Interviewer: The target is a polymerase nucleotidyl transferase domain-containing protein: MRDIGREDLLKELAALQPILERDGVFHMQLFGSRARGDNRADSDVDVLIDVDPDRKFSLFDMAGVYGHIEDRLGLESSVVVRRYTPDDFIDRILLDAIPVF

The starting nanobody, numbered sequentially: QVQLQESGGGLVQAGGSLRLSCAASRSIRSVIIVNWYRQPPGMQRELVATIVGNNFTIYADSVKGRFTISRDRARNTVYLQMNSLKPEDTGVYYCNAIEVFYPSGSYDSYWGQGTQVTVSS

The two are predicted to dock like this:
């Protein structure tokens, strides 16, 4: 994988929207070093997601977020699910988060 | 073919700690779901903890706050840190890894042989 810049990363992540929305992921934001622009070439892709509470979101659906990111980008990811995460941690994430979809 | 090897079990006094390891024989491109199960004496196997991807974790209510599942990607190993152990935590602990292939969504499931944990009062 070539070292991907932030704008190209956002485009590649946005391309996953149809697949992920089918599984109940309705918002995604990029955060961490890749959002700030101080990442290494091999840095994880840190994403914050919102999942539809009215739909079943299985372990396989959760696995899909990691798997599709790796399949498309060749990068490991860290996934934070908003409704399973304490508010103070979410507030810190949102300081540098960039909307993807 | 992935082989899983559990280790770290043993005899420990109540209130003590153990760290279980589940080592995979190869790097799994994205081992998306790794579970720890346990089988208490004379009982059915029960789910203890799950890690999905690198950082998403779920715990059985009986172990929340005492057990922590984690992953070392470089070593192809998943850990179960067990603190404040109780006699009811006694059992054989099994590692299960589910390798999911994308975009198809097909999967393979792998099991270790188990490691005995005995907690004495």
């Amino acid at each position: 994988m070539r070292d991907i810049g932030r704008e190209d990363l956002l485009k590649e992540l946005a391309a996953l929207q149809p697949i992920l929305e089918r599984d109940g992921v309705f918002h995604m934001q990029l955060f961490g070093s890749r959002a700030r622009g101080d990442n290494r070439a091999d840095s994880d892709v840190d994403v914050l997601i919102d999942v539809d509470p009215d739909r079943k979101f299985s372990l396989f659906d959760m696995a899909g977020v990691y798997g599709h990111i790796e399949d498309r980008l060749g990068l490991e990811s860290s996934v934070v699910v908003r409704r399973y995460t304490p508010d103070d941690f979410i507030d810190r994430i949102l300081l540098d988060a960039i909307p993807v979809f | 073919q992935v082989q899983l090897q559990e280790s770290g079990g043993g005899l420990v006094q109540a209130g003590g700690s153990l760290r279980l390891s589940c080592a995979a024989s190869r790097s799994i491109r994205s081992v998306i779901i790794v579970n720890w199960y346990r089988q208490p004496p004379g009982m059915q196997r029960e789910l203890v903890a799950t890690i999905v991807g690198n950082n998403f974790t779920i715990y059985a209510d009986s172990v929340k706050g005492r057990f922590t599942i984690s992953r070392d990607r470089a070593r192809n190993t998943v850990y179960l840190q067990m603190n404040s152990l109780k006699p009811e935590d006694t059992g054989v602990y099994y590692c299960n890894a589910i390798e999911v292939f994308y975009p198809s969504g097909s999967y393979d499931s792998y099991w270790g042989q188990g490691t005995q944990v005995t907690v004495s009062s």

Every structure and binding outcome here comes from prediction rather than measurement.

The first variant changes the binder's arginine 29 to leucine, valine 52 to leucine and asparagine 55 to serine. Arg29 grazes target Glu70 and Glu76, Val52 contacts Met62, Ala63 and Tyr66, and Asn55 hydrogen-bonds to Tyr66 and Val79's backbone. Does predicted binding improve?

Designer: No, it falls. The binder docks differently, with Leu29 on target Leu59, Ala63 and Tyr66, Leu52 near Val80 and Phe89, and Ser55 bonded to Asp46. No single mutation can be blamed.

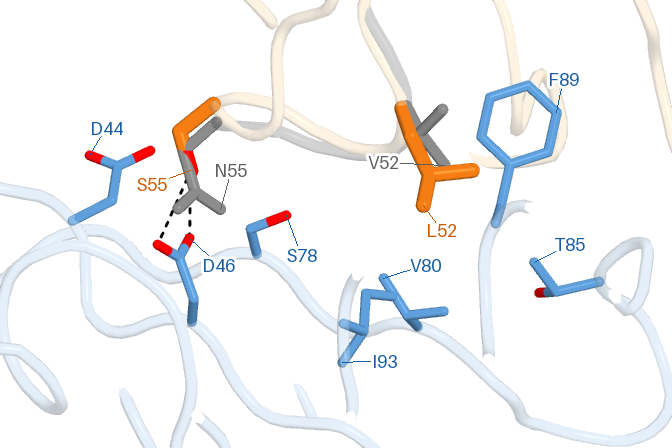
Valine 52 to leucine and asparagine 55 to serine, overlaid near target Asp46 and Val80, with old side chains gray, new ones orange and target residues blue. Dashes in these pictures mark polar contacts in a single prediction; the discussion ignores those that don't recur across predictions.

Interviewer: With asparagine 55 to tyrosine alone, replacing that hydrogen-bonding amide, how does the binder compare with the starting design?

Designer: It is predicted to bind far worse. Tyr55 rests against target Ser78, Val80 and Phe89, but that packing apparently cannot replace the two hydrogen bonds.

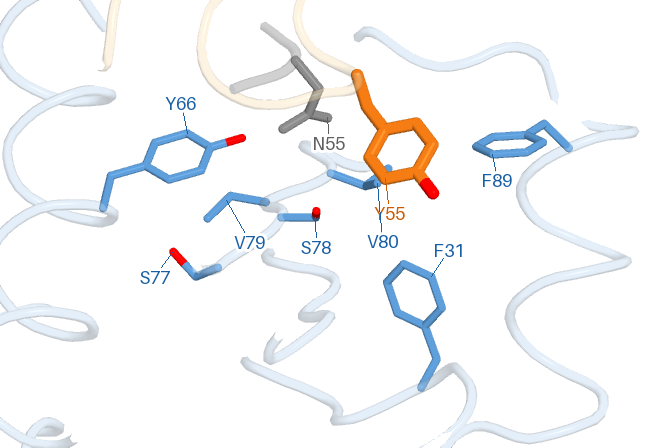
Asparagine 55 to tyrosine, near target Tyr66, Ser78 and Val80.

Interviewer: Next come valine 31 to alanine and asparagine 54 to serine. Val31 has no steady contact, while Asn54 bonds to target Glu76 and Ser77's backbone. Which way does predicted binding move?

Designer: Upward, making this the current lead. Ser54 keeps the Ser77 bond and Ala31 brushes the target helix. The binder's Ser30 gains contacts with target Tyr66 and Glu70, and Arg29 pairs with Asp71. Smaller side chains may let CDR1, the first binding loop, settle closer.

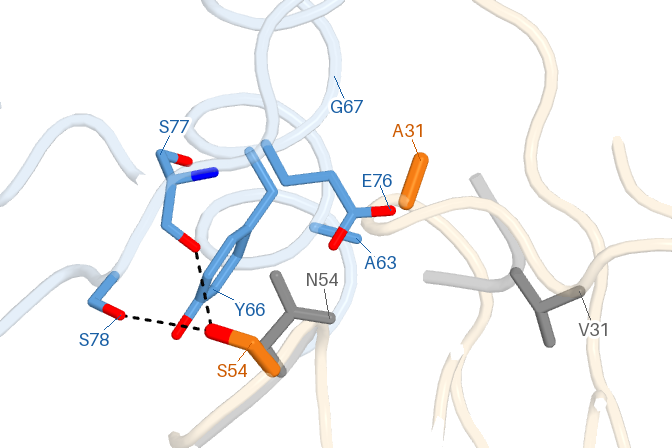
Valine 31 to alanine and asparagine 54 to serine, near target Tyr66 and Ser77.

Interviewer: Thr50 just reaches target Leu59. Is threonine 50 to arginine an improvement?

Designer: Yes, a predicted improvement, and it becomes the current lead. Arg50 packs against Leu59, plausibly through the hydrocarbon part of its side chain.

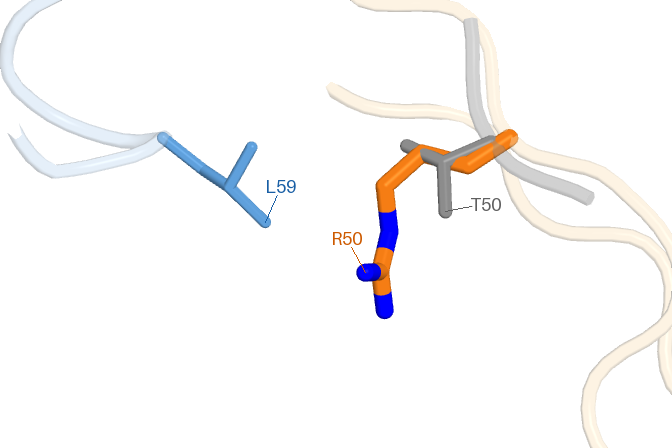
Threonine 50 to arginine, beside target Leu59.

Interviewer: Would arginine 50 to serine, at that Leu59 contact, give a stronger or weaker binder?

Designer: Much weaker, by prediction. Ser50 still meets Leu59, but the binder's Ser30 loses its hold on target Glu70, so the cost may arise elsewhere in the interface.

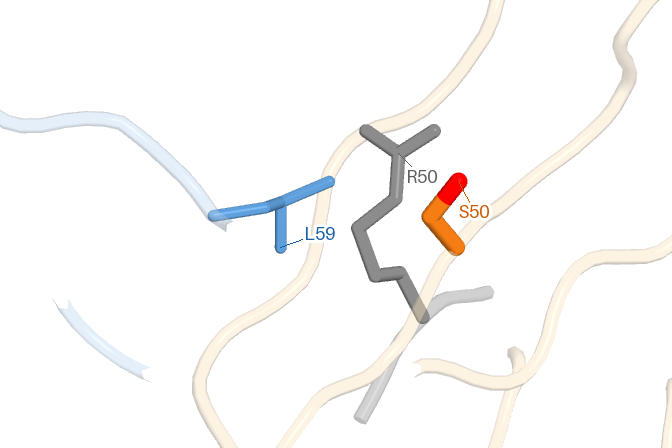
Arginine 50 to serine, beside target Leu59.

Interviewer: Take isoleucine 33 to aspartate, arginine 50 to asparagine and glycine 105 to arginine. Ile33 covers target Leu59 and Phe60, Arg50 meets Leu59, and Gly105 skims Phe60. Do they help?

Designer: No, predicted binding drops sharply, and no reliable complex emerges. Burying aspartate against a hydrophobic patch is a plausible cause, though it isn't isolated.

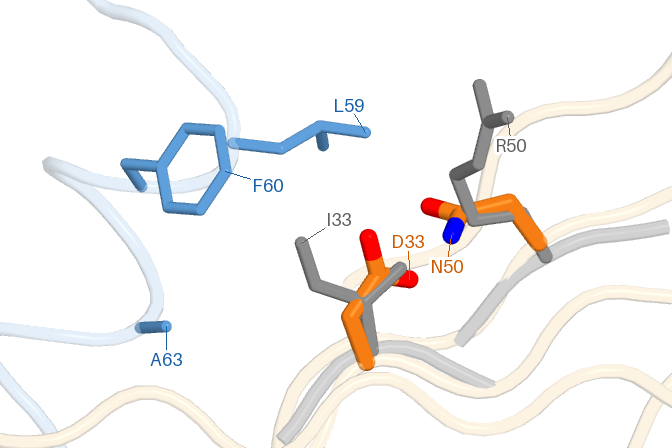
Isoleucine 33 to aspartate and arginine 50 to asparagine, near target Leu59 and Phe60.

Interviewer: Ala31 brushes target Ala63 and Gly67, and Ser54 bonds to Ser77. How do alanine 31 to isoleucine and serine 54 to asparagine compare with the current lead?

Designer: Modelled binding is far worse. Asn54 adds bonds to target Asp44 and Glu76, but Ile31 makes no lasting contact and the binder's Ser30 releases Tyr66 and Glu70. This again suggests the pair is best kept small.

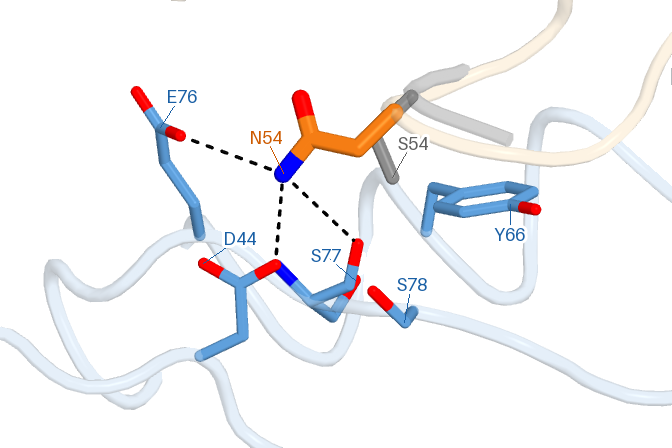
Serine 54 to asparagine, near target Asp44, Glu76 and Ser77.

Interviewer: Now serine 30 to tryptophan, asparagine 55 to valine and tyrosine 102 to leucine. The old residues hydrogen-bond to target Glu70, to Tyr66 and Val79, and to Gly67 and Asp71, respectively. Where does binding go?

Designer: Steeply downward in the prediction, which cannot place the binder with confidence. Removing three polar anchors together is probably too costly.

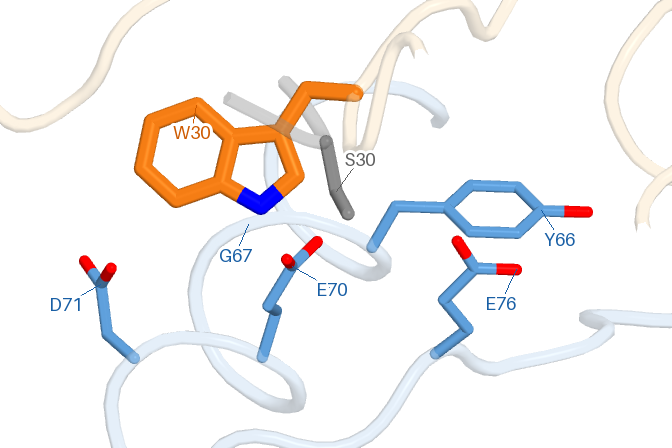
Serine 30 to tryptophan, near target Tyr66 and Glu70.

Interviewer: Is arginine 50 to lysine, again at target Leu59, an improvement?

Designer: No, it is predicted to be a large step backward. Lys50 keeps the charge and the contact, and the binder's Val52, Phe56 and Ile58 also reach Leu59. The contacts don't explain the drop.

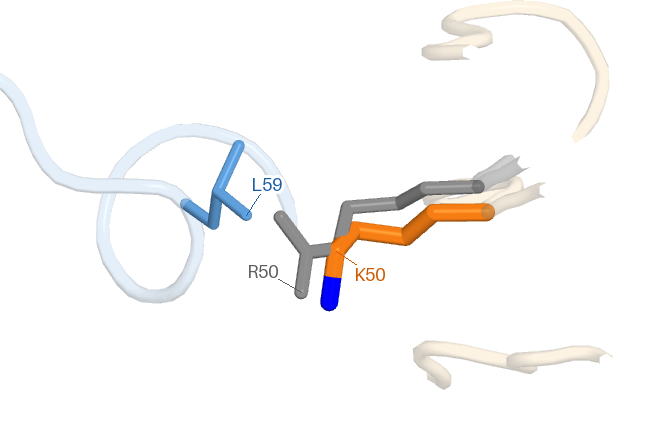
Arginine 50 to lysine, beside target Leu59.

Interviewer: Consider isoleucine 33 to proline and tyrosine 102 to arginine. Ile33 sits on target Leu59 and Phe60, and Tyr102 lies along Gly64, Gly67 and His68. Stronger or weaker?

Designer: Far weaker, as computed, with no dependable docking. Proline may distort the binder's backbone, or arginine may fit poorly against the helix.

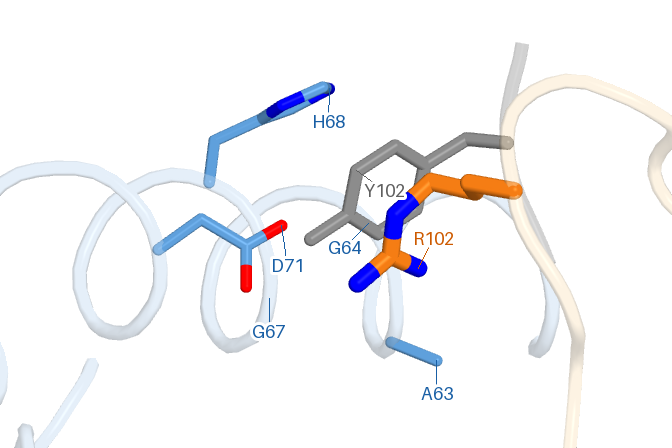
Tyrosine 102 to arginine, near target Gly67, His68 and Asp71.

Interviewer: Arg29, Gly53 and Gly105 lightly touch target Glu70, Tyr66 and Phe60, respectively. Do arginine 29 to lysine, glycine 53 to serine and glycine 105 to arginine improve binding?

Designer: No, predicted binding is much worse. Lys29 grazes target Asp71 and Ser53 meets Tyr66. Arg105 forms salt bridges with Asp23 and Asp61 but approaches the target's like-charged Arg55. That repulsion, plus the loss of the binder's Ser30 contacts, may outweigh the gains.

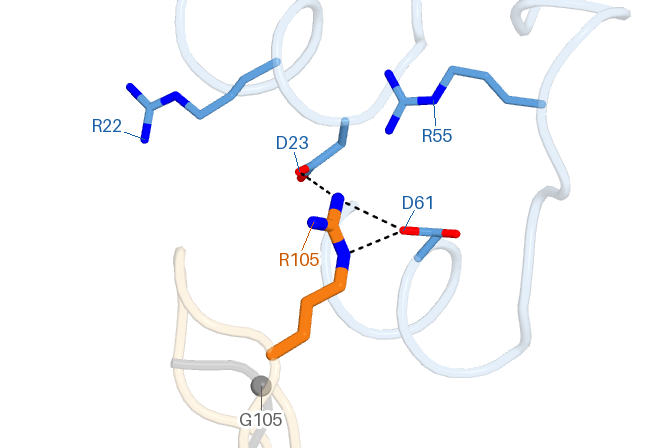
Glycine 105 to arginine, near target Asp23, Arg55 and Asp61.

Interviewer: Asn55 still bridges target Tyr66 and Val79. How does asparagine 55 to isoleucine compare?

Designer: It is expected to bind far worse, and its placement is uncertain. Isoleucine is similar in size but cannot make side-chain hydrogen bonds, which points to the amide's importance.

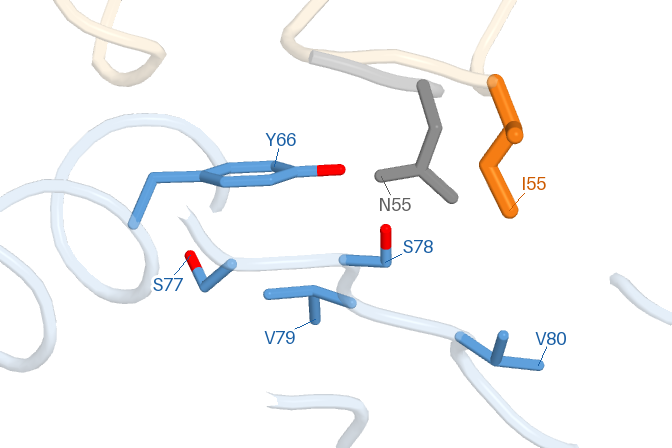
Asparagine 55 to isoleucine, near target Tyr66 and Val79.

Interviewer: And asparagine 55 to aspartate with valine 100 to phenylalanine, where Val100 contacts target Phe60 and Ala63? Which direction?

Designer: Far downward, with no convincing predicted complex. Aspartate keeps the shape but loses the hydrogen-bond donor, and phenylalanine may crowd the helix. Either could be responsible.

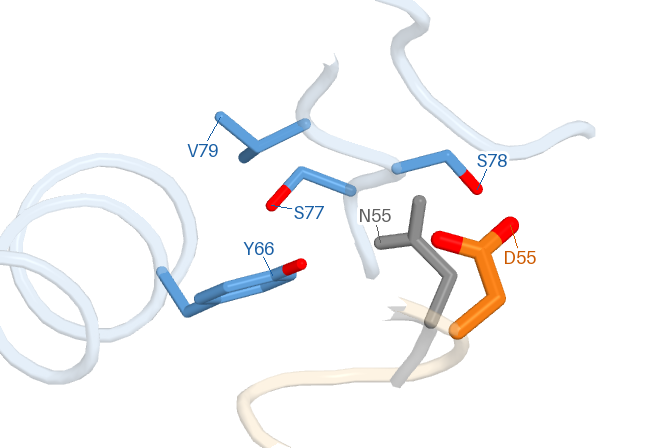
Asparagine 55 to aspartate, overlaid near target Tyr66 and Val79.

Interviewer: Next are isoleucine 28 to leucine, arginine 50 to threonine and tyrosine 102 to threonine. Ile28 has no regular partner, Arg50 meets target Leu59, and Tyr102 spans Gly64, Gly67 and His68, bonding to Gly67 and Asp71. An improvement?

Designer: Yes, by prediction, and all three carry forward as the current lead. Thr102 keeps the packing and the Asp71 bond, suggesting the ring is dispensable. Leu28 stays clear of the target, and Thr50 only grazes Leu59, which the binder's Val52 now contacts. The gain can't be assigned to one mutation, but Arg50 is evidently not essential.

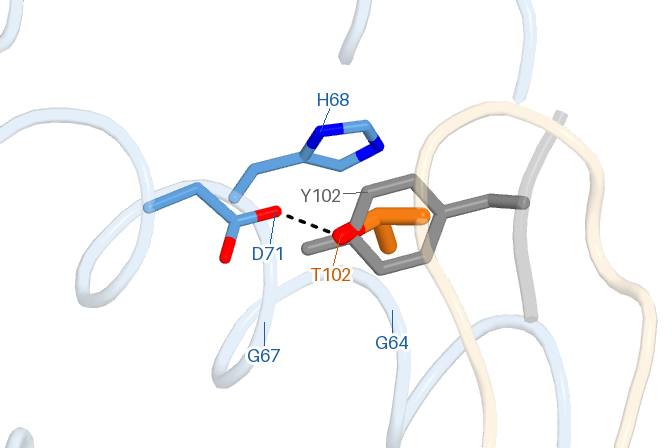
Tyrosine 102 to threonine, near target Gly67, His68 and Asp71.

Interviewer: Would valine 100 to tryptophan, over target Phe60 and Ala63, be stronger or weaker?

Designer: Weaker, in the model. Trp100 only skims those residues and Gly64, and the binder's Thr102 loses its packing against Gly64 and Gly67. The bulky ring probably props the CDR3 loop away from the helix.

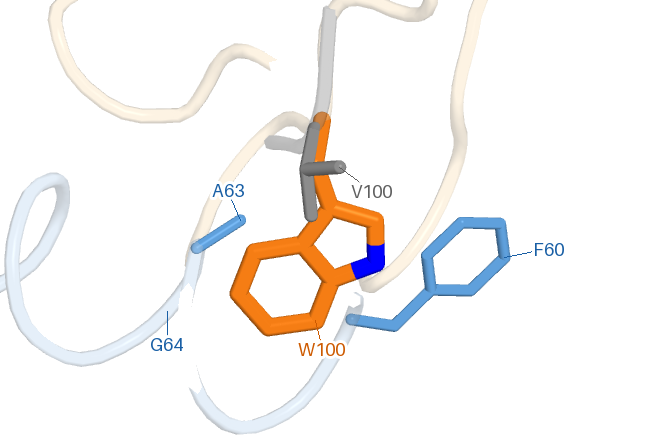
Valine 100 to tryptophan, near target Phe60, Ala63 and Gly64.

Interviewer: Ala31 brushes the target helix, Ser54 bonds to Ser77, and Tyr107 lies against Phe60. Do alanine 31 to leucine, serine 54 to aspartate and tyrosine 107 to phenylalanine help?

Designer: No, predicted binding falls heavily, leaving no trustworthy arrangement. Asp54 could be repelled by target Asp44 and Glu76, and Leu31 may be too large.

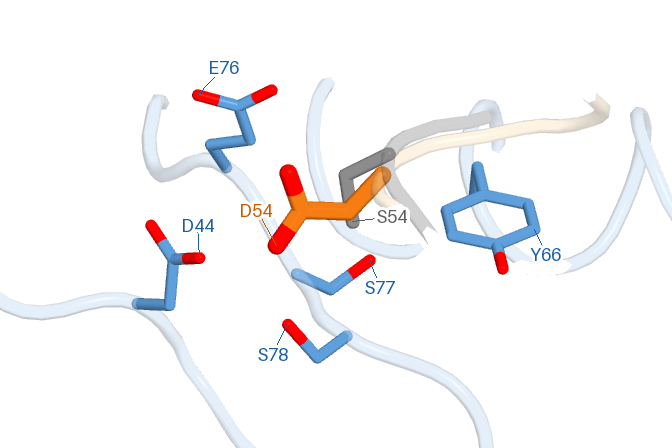
Serine 54 to aspartate, overlaid near target Asp44, Glu76 and Ser77.

Interviewer: How about arginine 29 to isoleucine, isoleucine 32 to alanine and isoleucine 98 to proline? Arg29 pairs with target Asp71, Ile32 grazes Ala63, and Ile98 contacts Phe60.

Designer: That is modelled as far worse than the current lead, with docking unresolved. The salt bridge becomes impossible, and proline may disrupt the base of CDR3.

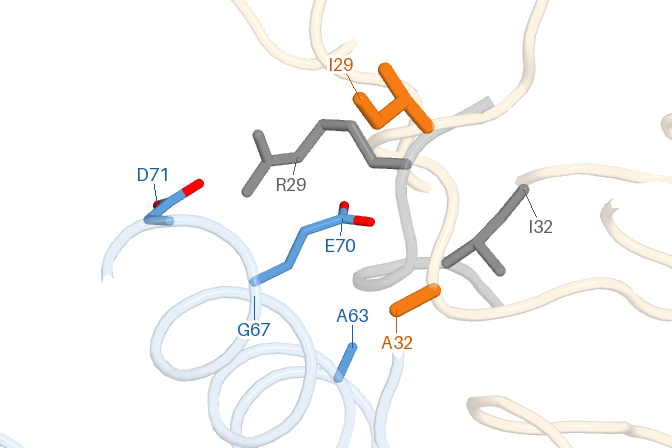
Arginine 29 to isoleucine and isoleucine 32 to alanine, overlaid near target Ala63 and Asp71.

Interviewer: Gly53 skims target Tyr66, and Asn55 bonds to it and Val79. Where do glycine 53 to tyrosine and asparagine 55 to serine take binding?

Designer: The prediction goes well down. Tyr53 engages target Tyr66 and Glu70, perhaps displacing the binder's Ser30, and Arg29 loses its salt bridge. Ser55 makes neither of asparagine's bonds, probably being too short.

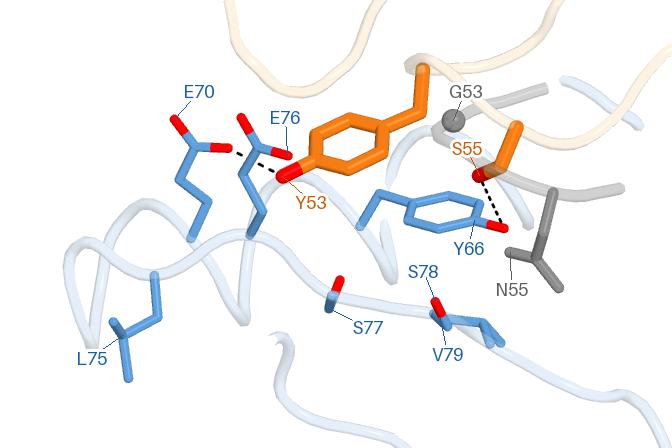
Glycine 53 to tyrosine and asparagine 55 to serine, near target Tyr66, Glu70 and Val79.

Interviewer: Ser54 bonds to target Ser77, and Pro103 just touches His68. Are serine 54 to proline and proline 103 to valine an improvement?

Designer: No, a large predicted setback. Pro54 meets target Tyr66, while Val103 finds no steady partner. The binder's Val52 loses its backbone bond to Tyr66 and Asn55 its bond to Val79, suggesting that proline reshapes the CDR2 loop.

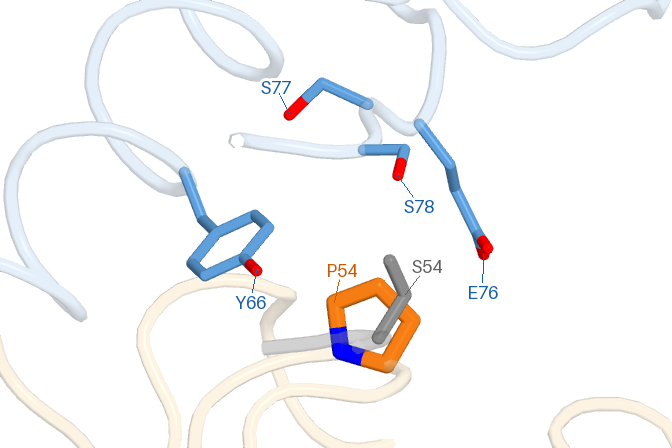
Serine 54 to proline, near target Tyr66 and Ser77.

Interviewer: Which design is best overall?

Designer: The one carrying isoleucine 28 to leucine, valine 31 to alanine, asparagine 54 to serine and tyrosine 102 to threonine. It is predicted to bind far better than the start, with a confidently modelled interface.

Its sequence is: QVQLQESGGGLVQAGGSLRLSCAASRSLRSAIIVNWYRQPPGMQRELVATIVGSNFTIYADSVKGRFTISRDRARNTVYLQMNSLKPEDTGVYYCNAIEVFTPSGSYDSYWGQGTQVTVSS

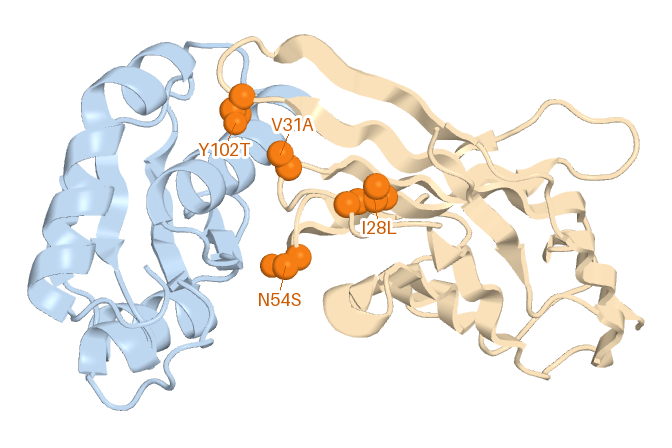
The final complex, with the target pale blue, the binder pale orange and side chains that differ from the start as orange spheres.

Interviewer: What does this target want from a binder?

Designer: The predictions favor hydrophobic cover for its Leu59, Phe60, Met62 and Ala63, shared among the binder's Ile33, Val52, Phe56, Ile98, Val100 and Tyr107. Around that, they favor precise polar contacts: binder Asn55 to target Tyr66 and Val79, Ser54 to Ser77, Ser30 and Arg73 to Glu70, and Arg29 and Thr102 to Asp71. Every variant replacing Asn55 fares worse.

They also favor small residues at binder positions 31, 53 and 54, and threonine or arginine at 50. They disfavor bulk at 100 and, less certainly because the mutations come in groups, aspartate or proline at 33 and 54. Extra contacts do not appear to pay when they cost Ser30 or Asn55 its hydrogen bonds.